# A nanobody against a helical face of citramalate synthase

A lone arginine stands among glutamates on the helical face of citramalate synthase that this nanobody was designed to cover. Farther along, the acidic surface gives way to small and hydrophobic side chains, with a strand and loops at its edges.

Target sequence: MDGFVRHQIEGASVEIDVVPVTPRGYCARFRIFRDASDKPEWHQVHVSDSVFDTPEEAEEAARSMAVEQVLAGGGS

Starting nanobody: QVQLQESGGGLVQAGGSLRLSCAVSGITVSRIAIYWYRQAPGKQRELVAIITPFGSTAYADSAKGRFTISRDNTKNTVYLQMDNLKPEDTAVYYCNAFVNRVDYWGQGTQVTVSS

Folding the sequences together gives this model.
Amino acid sequence: MDGFVRHQIEGASVEIDVVPVTPRGYCARFRIFRDASDKPEWHQVHVSDSVFDTPEEAEEAARSMAVEQVLAGGGS
Amino acid sequence: QVQLQESGGGLVQAGGSLRLSCAVSGITVSRIAIYWYRQAPGKQRELVAIITPFGSTAYADSAKGRFTISRDNTKNTVYLQMDNLKPEDTAVYYCNAFVNRVDYWGQGTQVTVSS
Repeated sequence: MDGFVRHQIEGASVEIDVVPVTPRGYCARFRIFRDASDKPEWHQVHVSDSVFDTPEEAEEAARSMAVEQVLAGGGS
Repeated sequence: QVQLQESGGGLVQAGGSLRLSCAVSGITVSRIAIYWYRQAPGKQRELVAIITPFGSTAYADSAKGRFTISRDNTKNTVYLQMDNLKPEDTAVYYCNAFVNRVDYWGQGTQVTVSS
């Protein structure tokens, strides 16, 4: 899983970046595009000790946070 | 192996309440997000509510203020409390998890709201 992971969520495009961390584990960040000209900032998955055991777990957590944000009215 | 099973649907009069349950097996529910969707006859399936692994929640506009999603980690179960039900809430309700890029769905539970 190299590069950004991309999803379509309720009409928005979402990019997820999963990054390995030292000494082990993974963290994630996401950004939401409402149209092709958007240049959104990255949102770190912000929880104390937000280090995941697998890259798939980090991706799922970030995706769920993106879905939450889209439903809450598309904050950026 | 991840499995989801919905329950708690039924027939209720407008203004009434129901609590749906999504029993999760094969994975610890607090490690994943759980989504509630619904599908009315002749309509596309729509997202209703989400609870994230971190316990945060969000709702579609049609559900805000009336529905509450919650999680009971000891029972490995997610709930959708539906209050002030309306005939337009009539649908089959599904719980869903997206694990390792695979969608898992329950079989659905019918909710019917009569006027």

All structures and binding outcomes here were computed, and none was measured. Residues are numbered sequentially along each chain, not by an antibody scheme.

In the starting model, the nanobody's CDR3 lay against the target's Glu56, Glu59 and Glu60, while CDR1 reached Asp53, Glu57 and the central Arg63. CDR2 covered the target from Ala61 to Leu71, along with a neighboring hydrophobic patch. Each mutant made one substitution in the best design so far and was compared with it.

## 1. N100R

N100R, in CDR3, was predicted to boost binding and was carried forward. Like the asparagine, Arg100 packed against the target's Glu56 and made a backbone hydrogen bond to Glu60. Elsewhere, the binder's Leu47 gained a backbone hydrogen bond to the target's Glu10. Positive charge plausibly suited this acidic stretch, although no new salt bridge appeared.

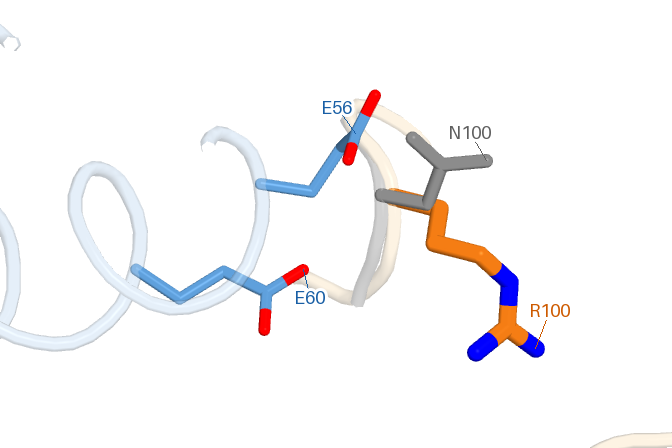
N100R beside the target's Glu56 and Glu60, with the old side chain gray, the new one orange and target residues blue. The close-ups each come from a single predicted structure, whose polar contacts are dashed; the text goes by what most predictions agree on, which may be fewer bonds.

## 2. P53M

With P53M in CDR2, predicted affinity increased, and the methionine was kept. Proline had only grazed the target's Ser64, whereas Met53 lay against Glu60 and Ala61. A flexible, nonpolar side chain apparently covered helix surface that the short ring could not reach.

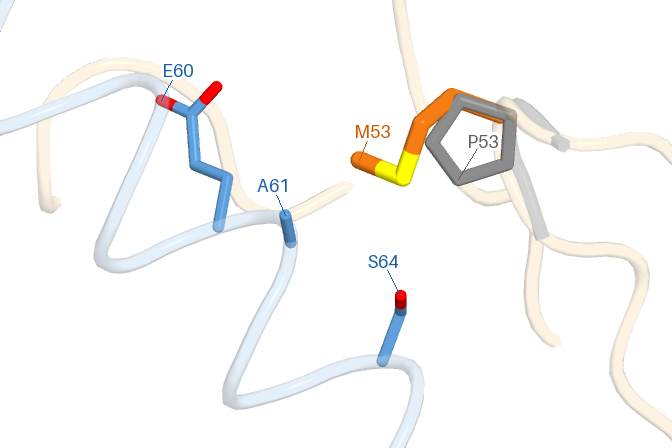
P53M with the target's Glu60, Ala61 and Ser64.

## 3. T52I

T52I, in CDR2, was inferior by the score and was dropped. Isoleucine kept threonine's contact with the target's Ser64 and added Glu68, which the binder's Ile50 now also touched. However, the binder's Met53 lost the target's Glu60, and its Phe98 lost His7. The extra bulk may have shifted the nanobody on the helix.

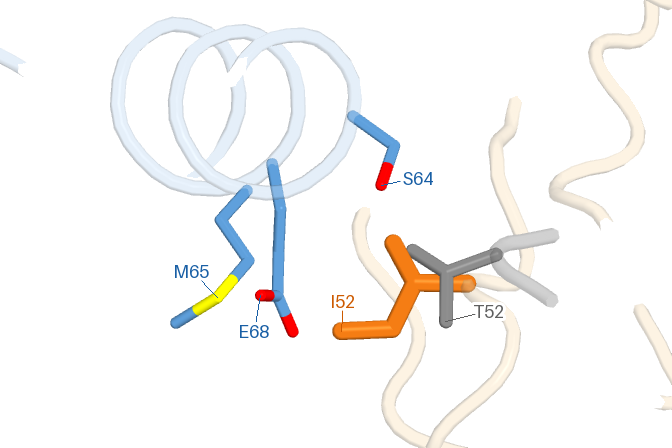
T52I with the target's Ser64, Met65 and Glu68.

## 4. M53R

M53R was predicted to diminish binding, so methionine stayed. Arginine gave up the packing on the target's Glu60 and Ala61 and merely brushed Phe52 and Glu57. It formed no salt bridge despite the nearby acids, suggesting that close packing mattered more here than charge.

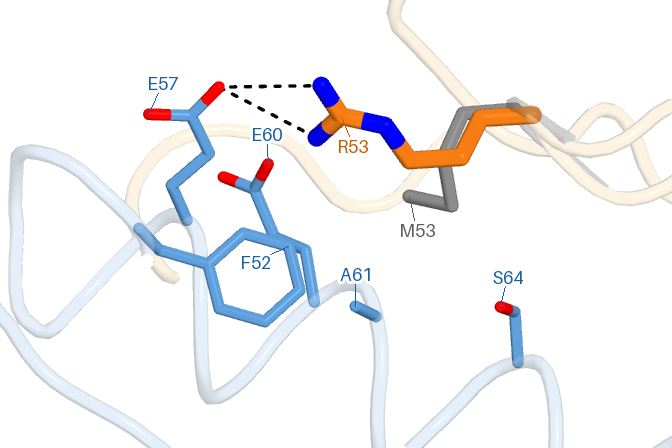
M53R with the target's Phe52, Glu57, Glu60, Ala61 and Ser64.

## 5. R101N

Predicted affinity decreased with R101N in CDR3, which was not kept. Arg101 had packed against the target's Glu59 and formed a salt bridge with it. The shorter, neutral asparagine did neither and scarcely reached Glu60. Losing the charge pair was the likeliest cost.

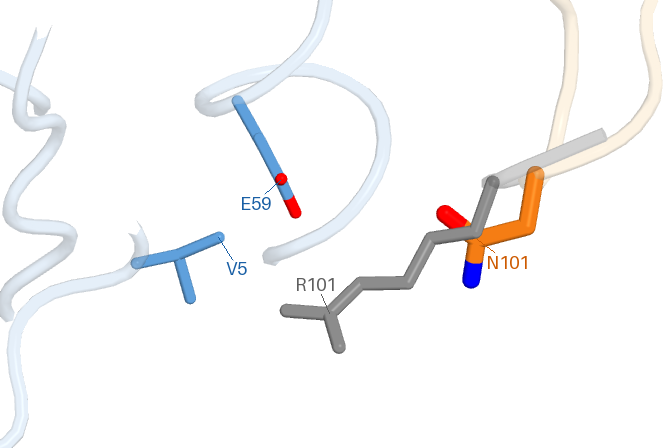
R101N with the target's Val5 and Glu59.

## 6. R101W

R101W was predicted to be very harmful, and arginine again remained. Tryptophan packed on the target's Glu59 and His7 but could not form the salt bridge, and the binder's Phe98 lost its own contact with His7. As with asparagine, a neutral side chain seemed a poor partner for Glu59, even with more surface to offer.

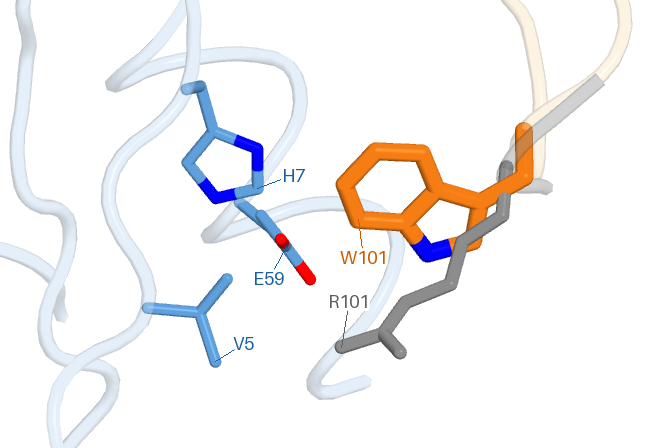
R101W with the target's Val5, His7 and Glu59.

## 7. I50F

I50F, in CDR2, was far inferior by the score and was set aside. Ile50 had rested on the target's Ser64 and Val67. The mutant could not be placed reliably on the target, so its contacts were unknown. An aromatic ring may have been too large for this spot.

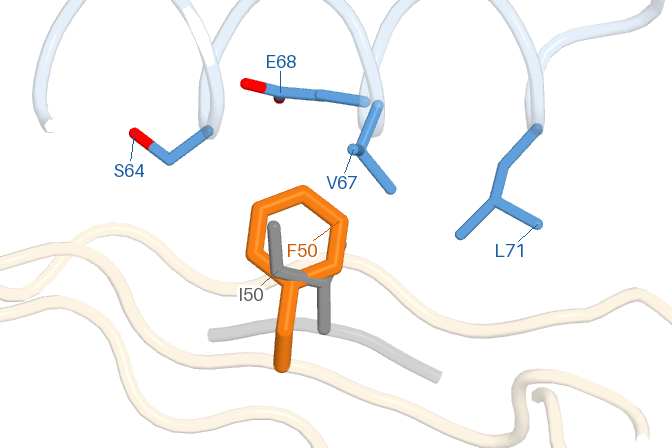
I50F with the target's Ser64, Val67, Glu68 and Leu71.

## 8. F54M

F54M, in CDR2, was predicted to diminish binding sharply and was rejected. Phe54 had sat among the target's Val47, Phe52, Ala61 and Met65, of which methionine retained only Val47 and Met65. Contacts also rearranged around the target's Glu60, which lost its hydrogen bond to the backbone of the binder's Arg100. The broad ring probably filled this hydrophobic patch as a thin chain could not.

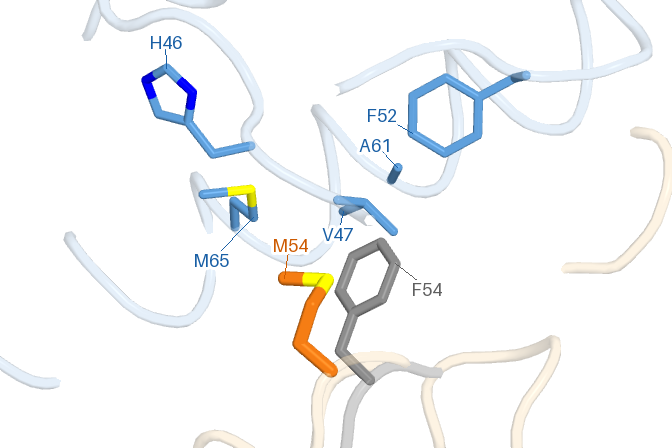
F54M with the target's His46, Val47, Phe52, Ala61 and Met65.

## 9. I50N

Predicted affinity fell steeply with I50N, leaving isoleucine in place. Asparagine still touched the target's Val67 but lost Ser64, and it found no hydrogen bond to repay burying its amide. Together with I50F, this suggested a position that needed both nonpolar character and moderate size.

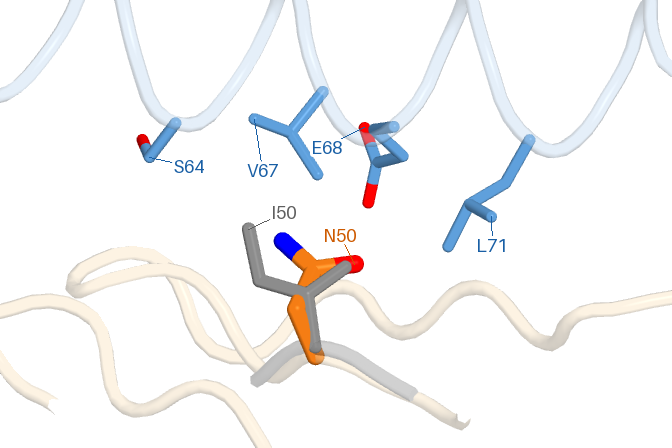
I50N with the target's Ser64, Val67, Glu68 and Leu71.

## 10. T57K

T57K, in CDR2, was predicted to be harmless but no help, and was not adopted. Threonine and lysine alike made only glancing contact with the target's Glu68. The added charge formed no salt bridge, probably because this position lay at the margin of the interface.

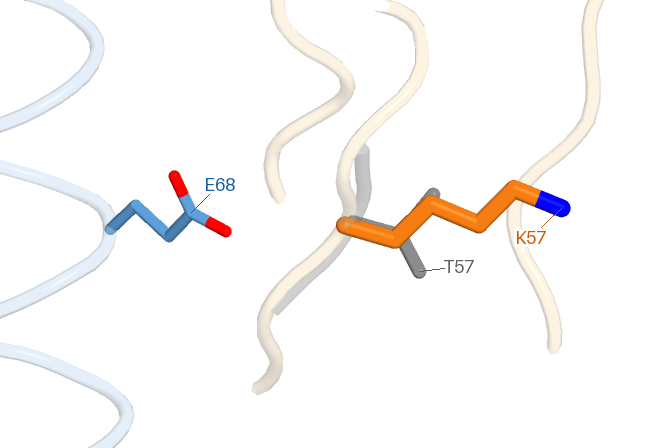
T57K with the target's Glu68.

## 11. A58W

A58W, in CDR2, was predicted to be severely harmful and was discarded. Ala58 had fitted against the target's Glu68 and Leu71, while the mutant yielded no trustworthy model of the complex. Tryptophan probably had no room where a methyl group already met the helix.

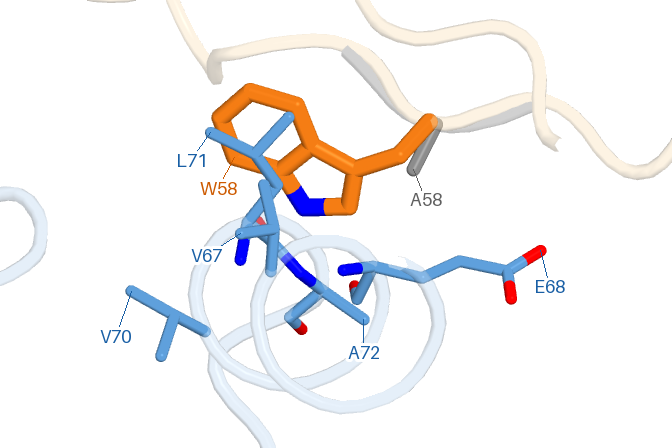
A58W laid onto the earlier design's pose, with the target's Val67, Glu68, Val70, Leu71 and Ala72.

## 12. A58L

With A58L, predicted affinity decreased greatly, so alanine was retained. The placement of the nanobody was again uncertain. Leucine would ordinarily suit a neighbor such as the target's Leu71, so the result pointed to a tight limit on size at this position.

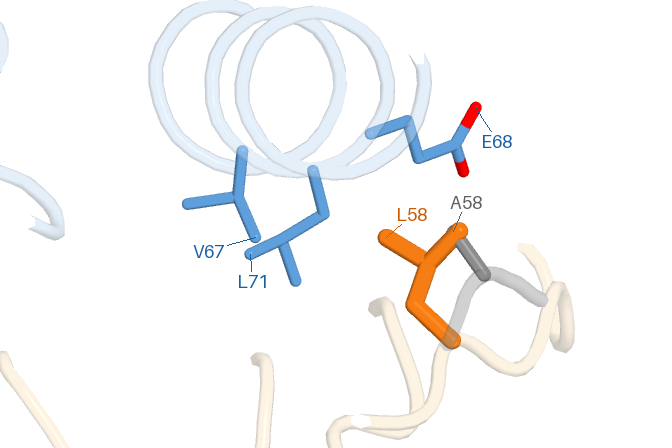
A58L with the target's Val67, Glu68 and Leu71.

## 13. S56L

S56L, in CDR2, was predicted to be harmful and was not carried forward. Leucine traded serine's hydrogen bond to the target's Glu68 for packing on Met65. The new nonpolar contact apparently did not make up for depriving the carboxylate of a polar partner.

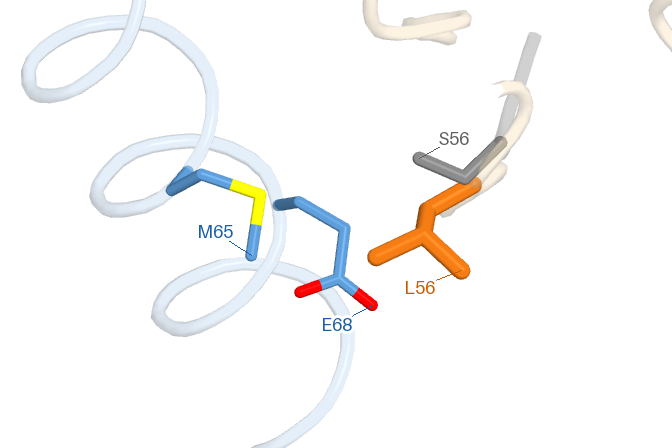
S56L with the target's Met65 and Glu68.

## 14. F98I

F98I, in CDR3, was about level by the score, and phenylalanine stayed. Isoleucine kept the packing on the target's Arg63 and exchanged His7 for Glu60. That glutamate gained a hydrogen bond from the binder's Tyr35 and lost the one to Arg100's backbone. These trades may have canceled out, and the His7 contact appeared dispensable.

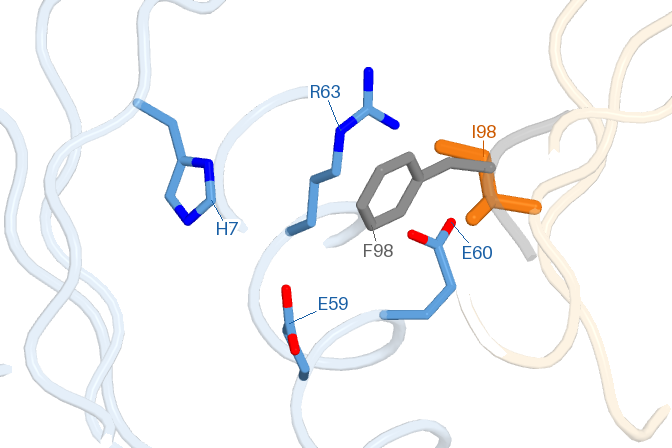
F98I with the target's His7, Glu59, Glu60 and Arg63.

## 15. T52Y

T52Y was far inferior by the score and was dropped. Threonine had sat against the target's Ser64, but with tyrosine no dependable binding arrangement emerged. As with isoleucine, added bulk was the likely problem, here in a more severe form.

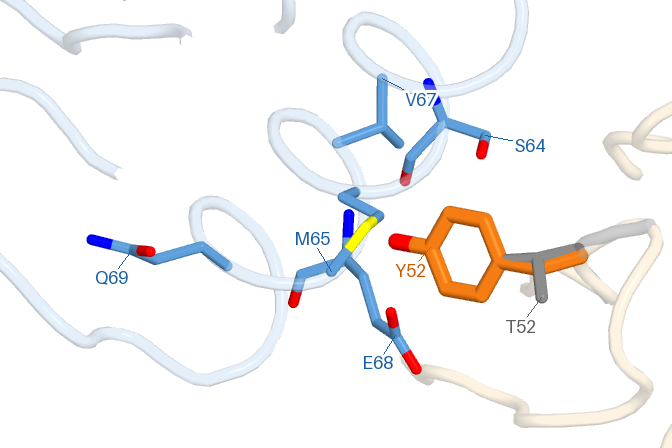
T52Y laid onto the earlier design's pose, with the target's Ser64, Met65, Val67, Glu68 and Gln69.

## 16. Y35R

Y35R, in CDR1, was predicted to diminish binding and was rejected. Tyr35 had hydrogen-bonded to the target's Arg63 and packed on Val67. Arginine abandoned both for a salt bridge with Glu10, and the binder's Phe54 slipped from the target's Val47 toward His46. Uncovering Val67, or placing positive charge near Arg63, may have outweighed the new pair.

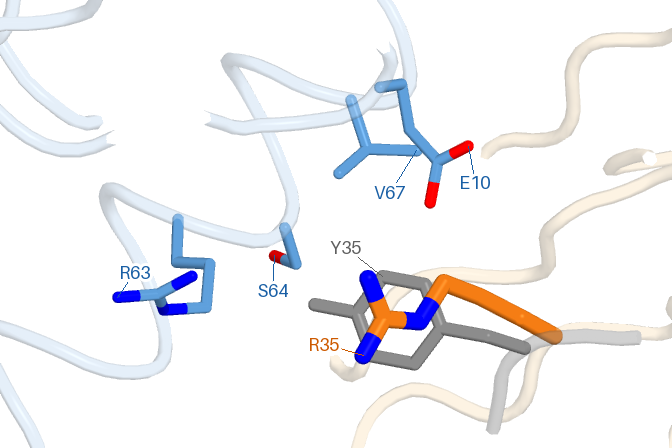
Y35R with the target's Glu10, Arg63, Ser64 and Val67.

## 17. T52R

T52R was predicted to be strongly harmful, and threonine remained. Arginine added a hydrogen bond to the target's Ser64, packing on Met65 and Glu68, and a salt bridge with Glu68. The binder's Asp103 also paired with the target's Arg63. However, the binder's Phe54 lost the target's Phe52 and Ala61, and Met53 lost Glu60. All three larger residues at position 52 thus fared worse, probably by disturbing how CDR2 was seated.

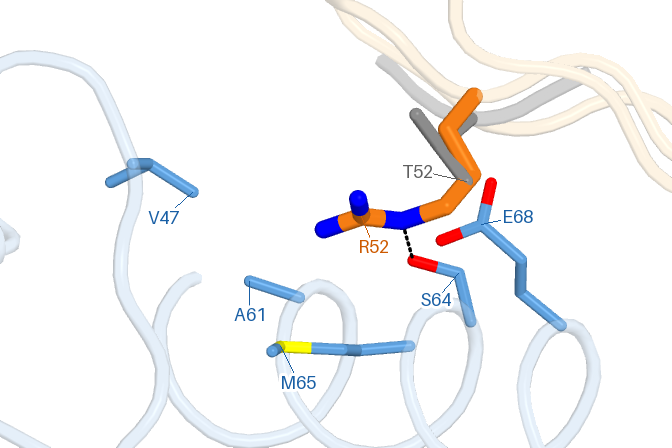
T52R with the target's Val47, Ala61, Ser64, Met65 and Glu68.

## 18. F98Y

F98Y was predicted to be helpful and was carried forward. Tyrosine preserved the ring's packing on the target's His7 and Arg63, and added both packing and a hydrogen bond with Glu59. The hydroxyl was the only chemical difference, so the gain likely came from reaching that carboxylate without sacrificing existing contacts.

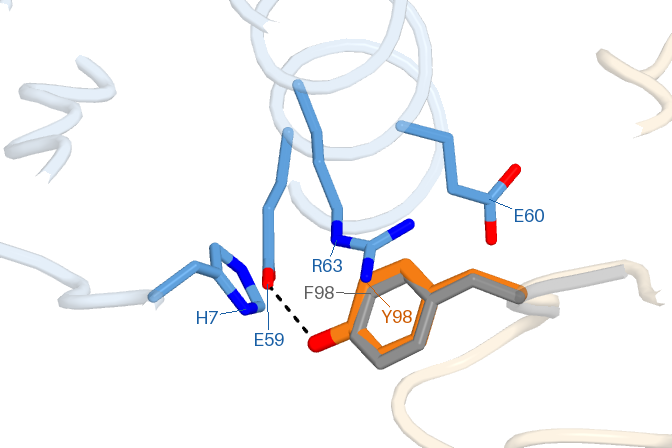
F98Y with the target's His7, Glu59, Glu60 and Arg63.

## 19. Y35L

Y35L left predicted affinity essentially unchanged and was not adopted. Leucine lost the hydrogen bond to the target's Arg63 but still packed on Val67. Read alongside Y35R, this suggested that nonpolar cover for Val67 mattered more than the hydrogen bond.

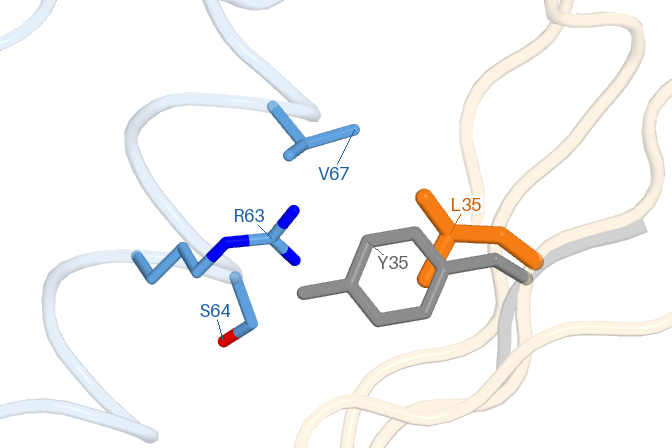
Y35L with the target's Arg63, Ser64 and Val67.

## The final design

The best design overall combined N100R, P53M and F98Y. It was far superior to the starting nanobody by the score, and its interface was predicted with confidence.

Final nanobody: QVQLQESGGGLVQAGGSLRLSCAVSGITVSRIAIYWYRQAPGKQRELVAIITMFGSTAYADSAKGRFTISRDNTKNTVYLQMDNLKPEDTAVYYCNAYVRRVDYWGQGTQVTVSS

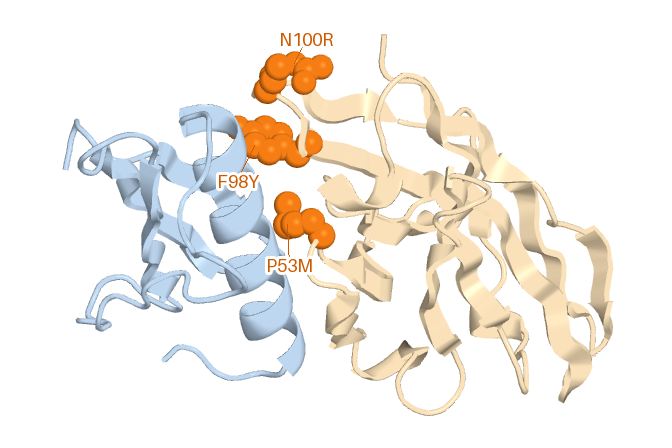
The whole final complex, with the target pale blue, the binder pale orange and the side chains that differ from the start as orange spheres.

## What the predictions favor for this target

At the acidic end of the site, the predictions favored arginine at binder position 101 to pair with the target's Glu59, tyrosine at 98 to hydrogen-bond to the same glutamate while resting on Arg63, and arginine at 100 beside Glu56 and Glu60. The binder's Arg31 paired with the target's Glu57 and its Leu47 met Glu10 and Leu71, but neither was varied.

Along the rest of the helix, they favored a close, mostly nonpolar fit. Binder position 54 did best with an aromatic ring among the target's Val47, Phe52, Ala61 and Met65, and position 53 with methionine over Glu60 and Ala61. Isoleucine suited position 50, over the target's Ser64 and Val67, while either tyrosine or leucine at 35 could cover Val67. Small residues were preferred where the binder came closest: threonine at 52, alanine at 58, and serine at 56 for its hydrogen bond to the target's Glu68.

The predictions argued against enlarging binder positions 50, 52 or 58, making 50 polar, or removing the ring at 54, the hydroxyl at 56 or the charge at 101. They also discouraged adding positive charge simply because the target is acidic. Lysine at 57 gained nothing, and arginine at 35, 52 or 53 lowered predicted affinity, even where it formed a salt bridge.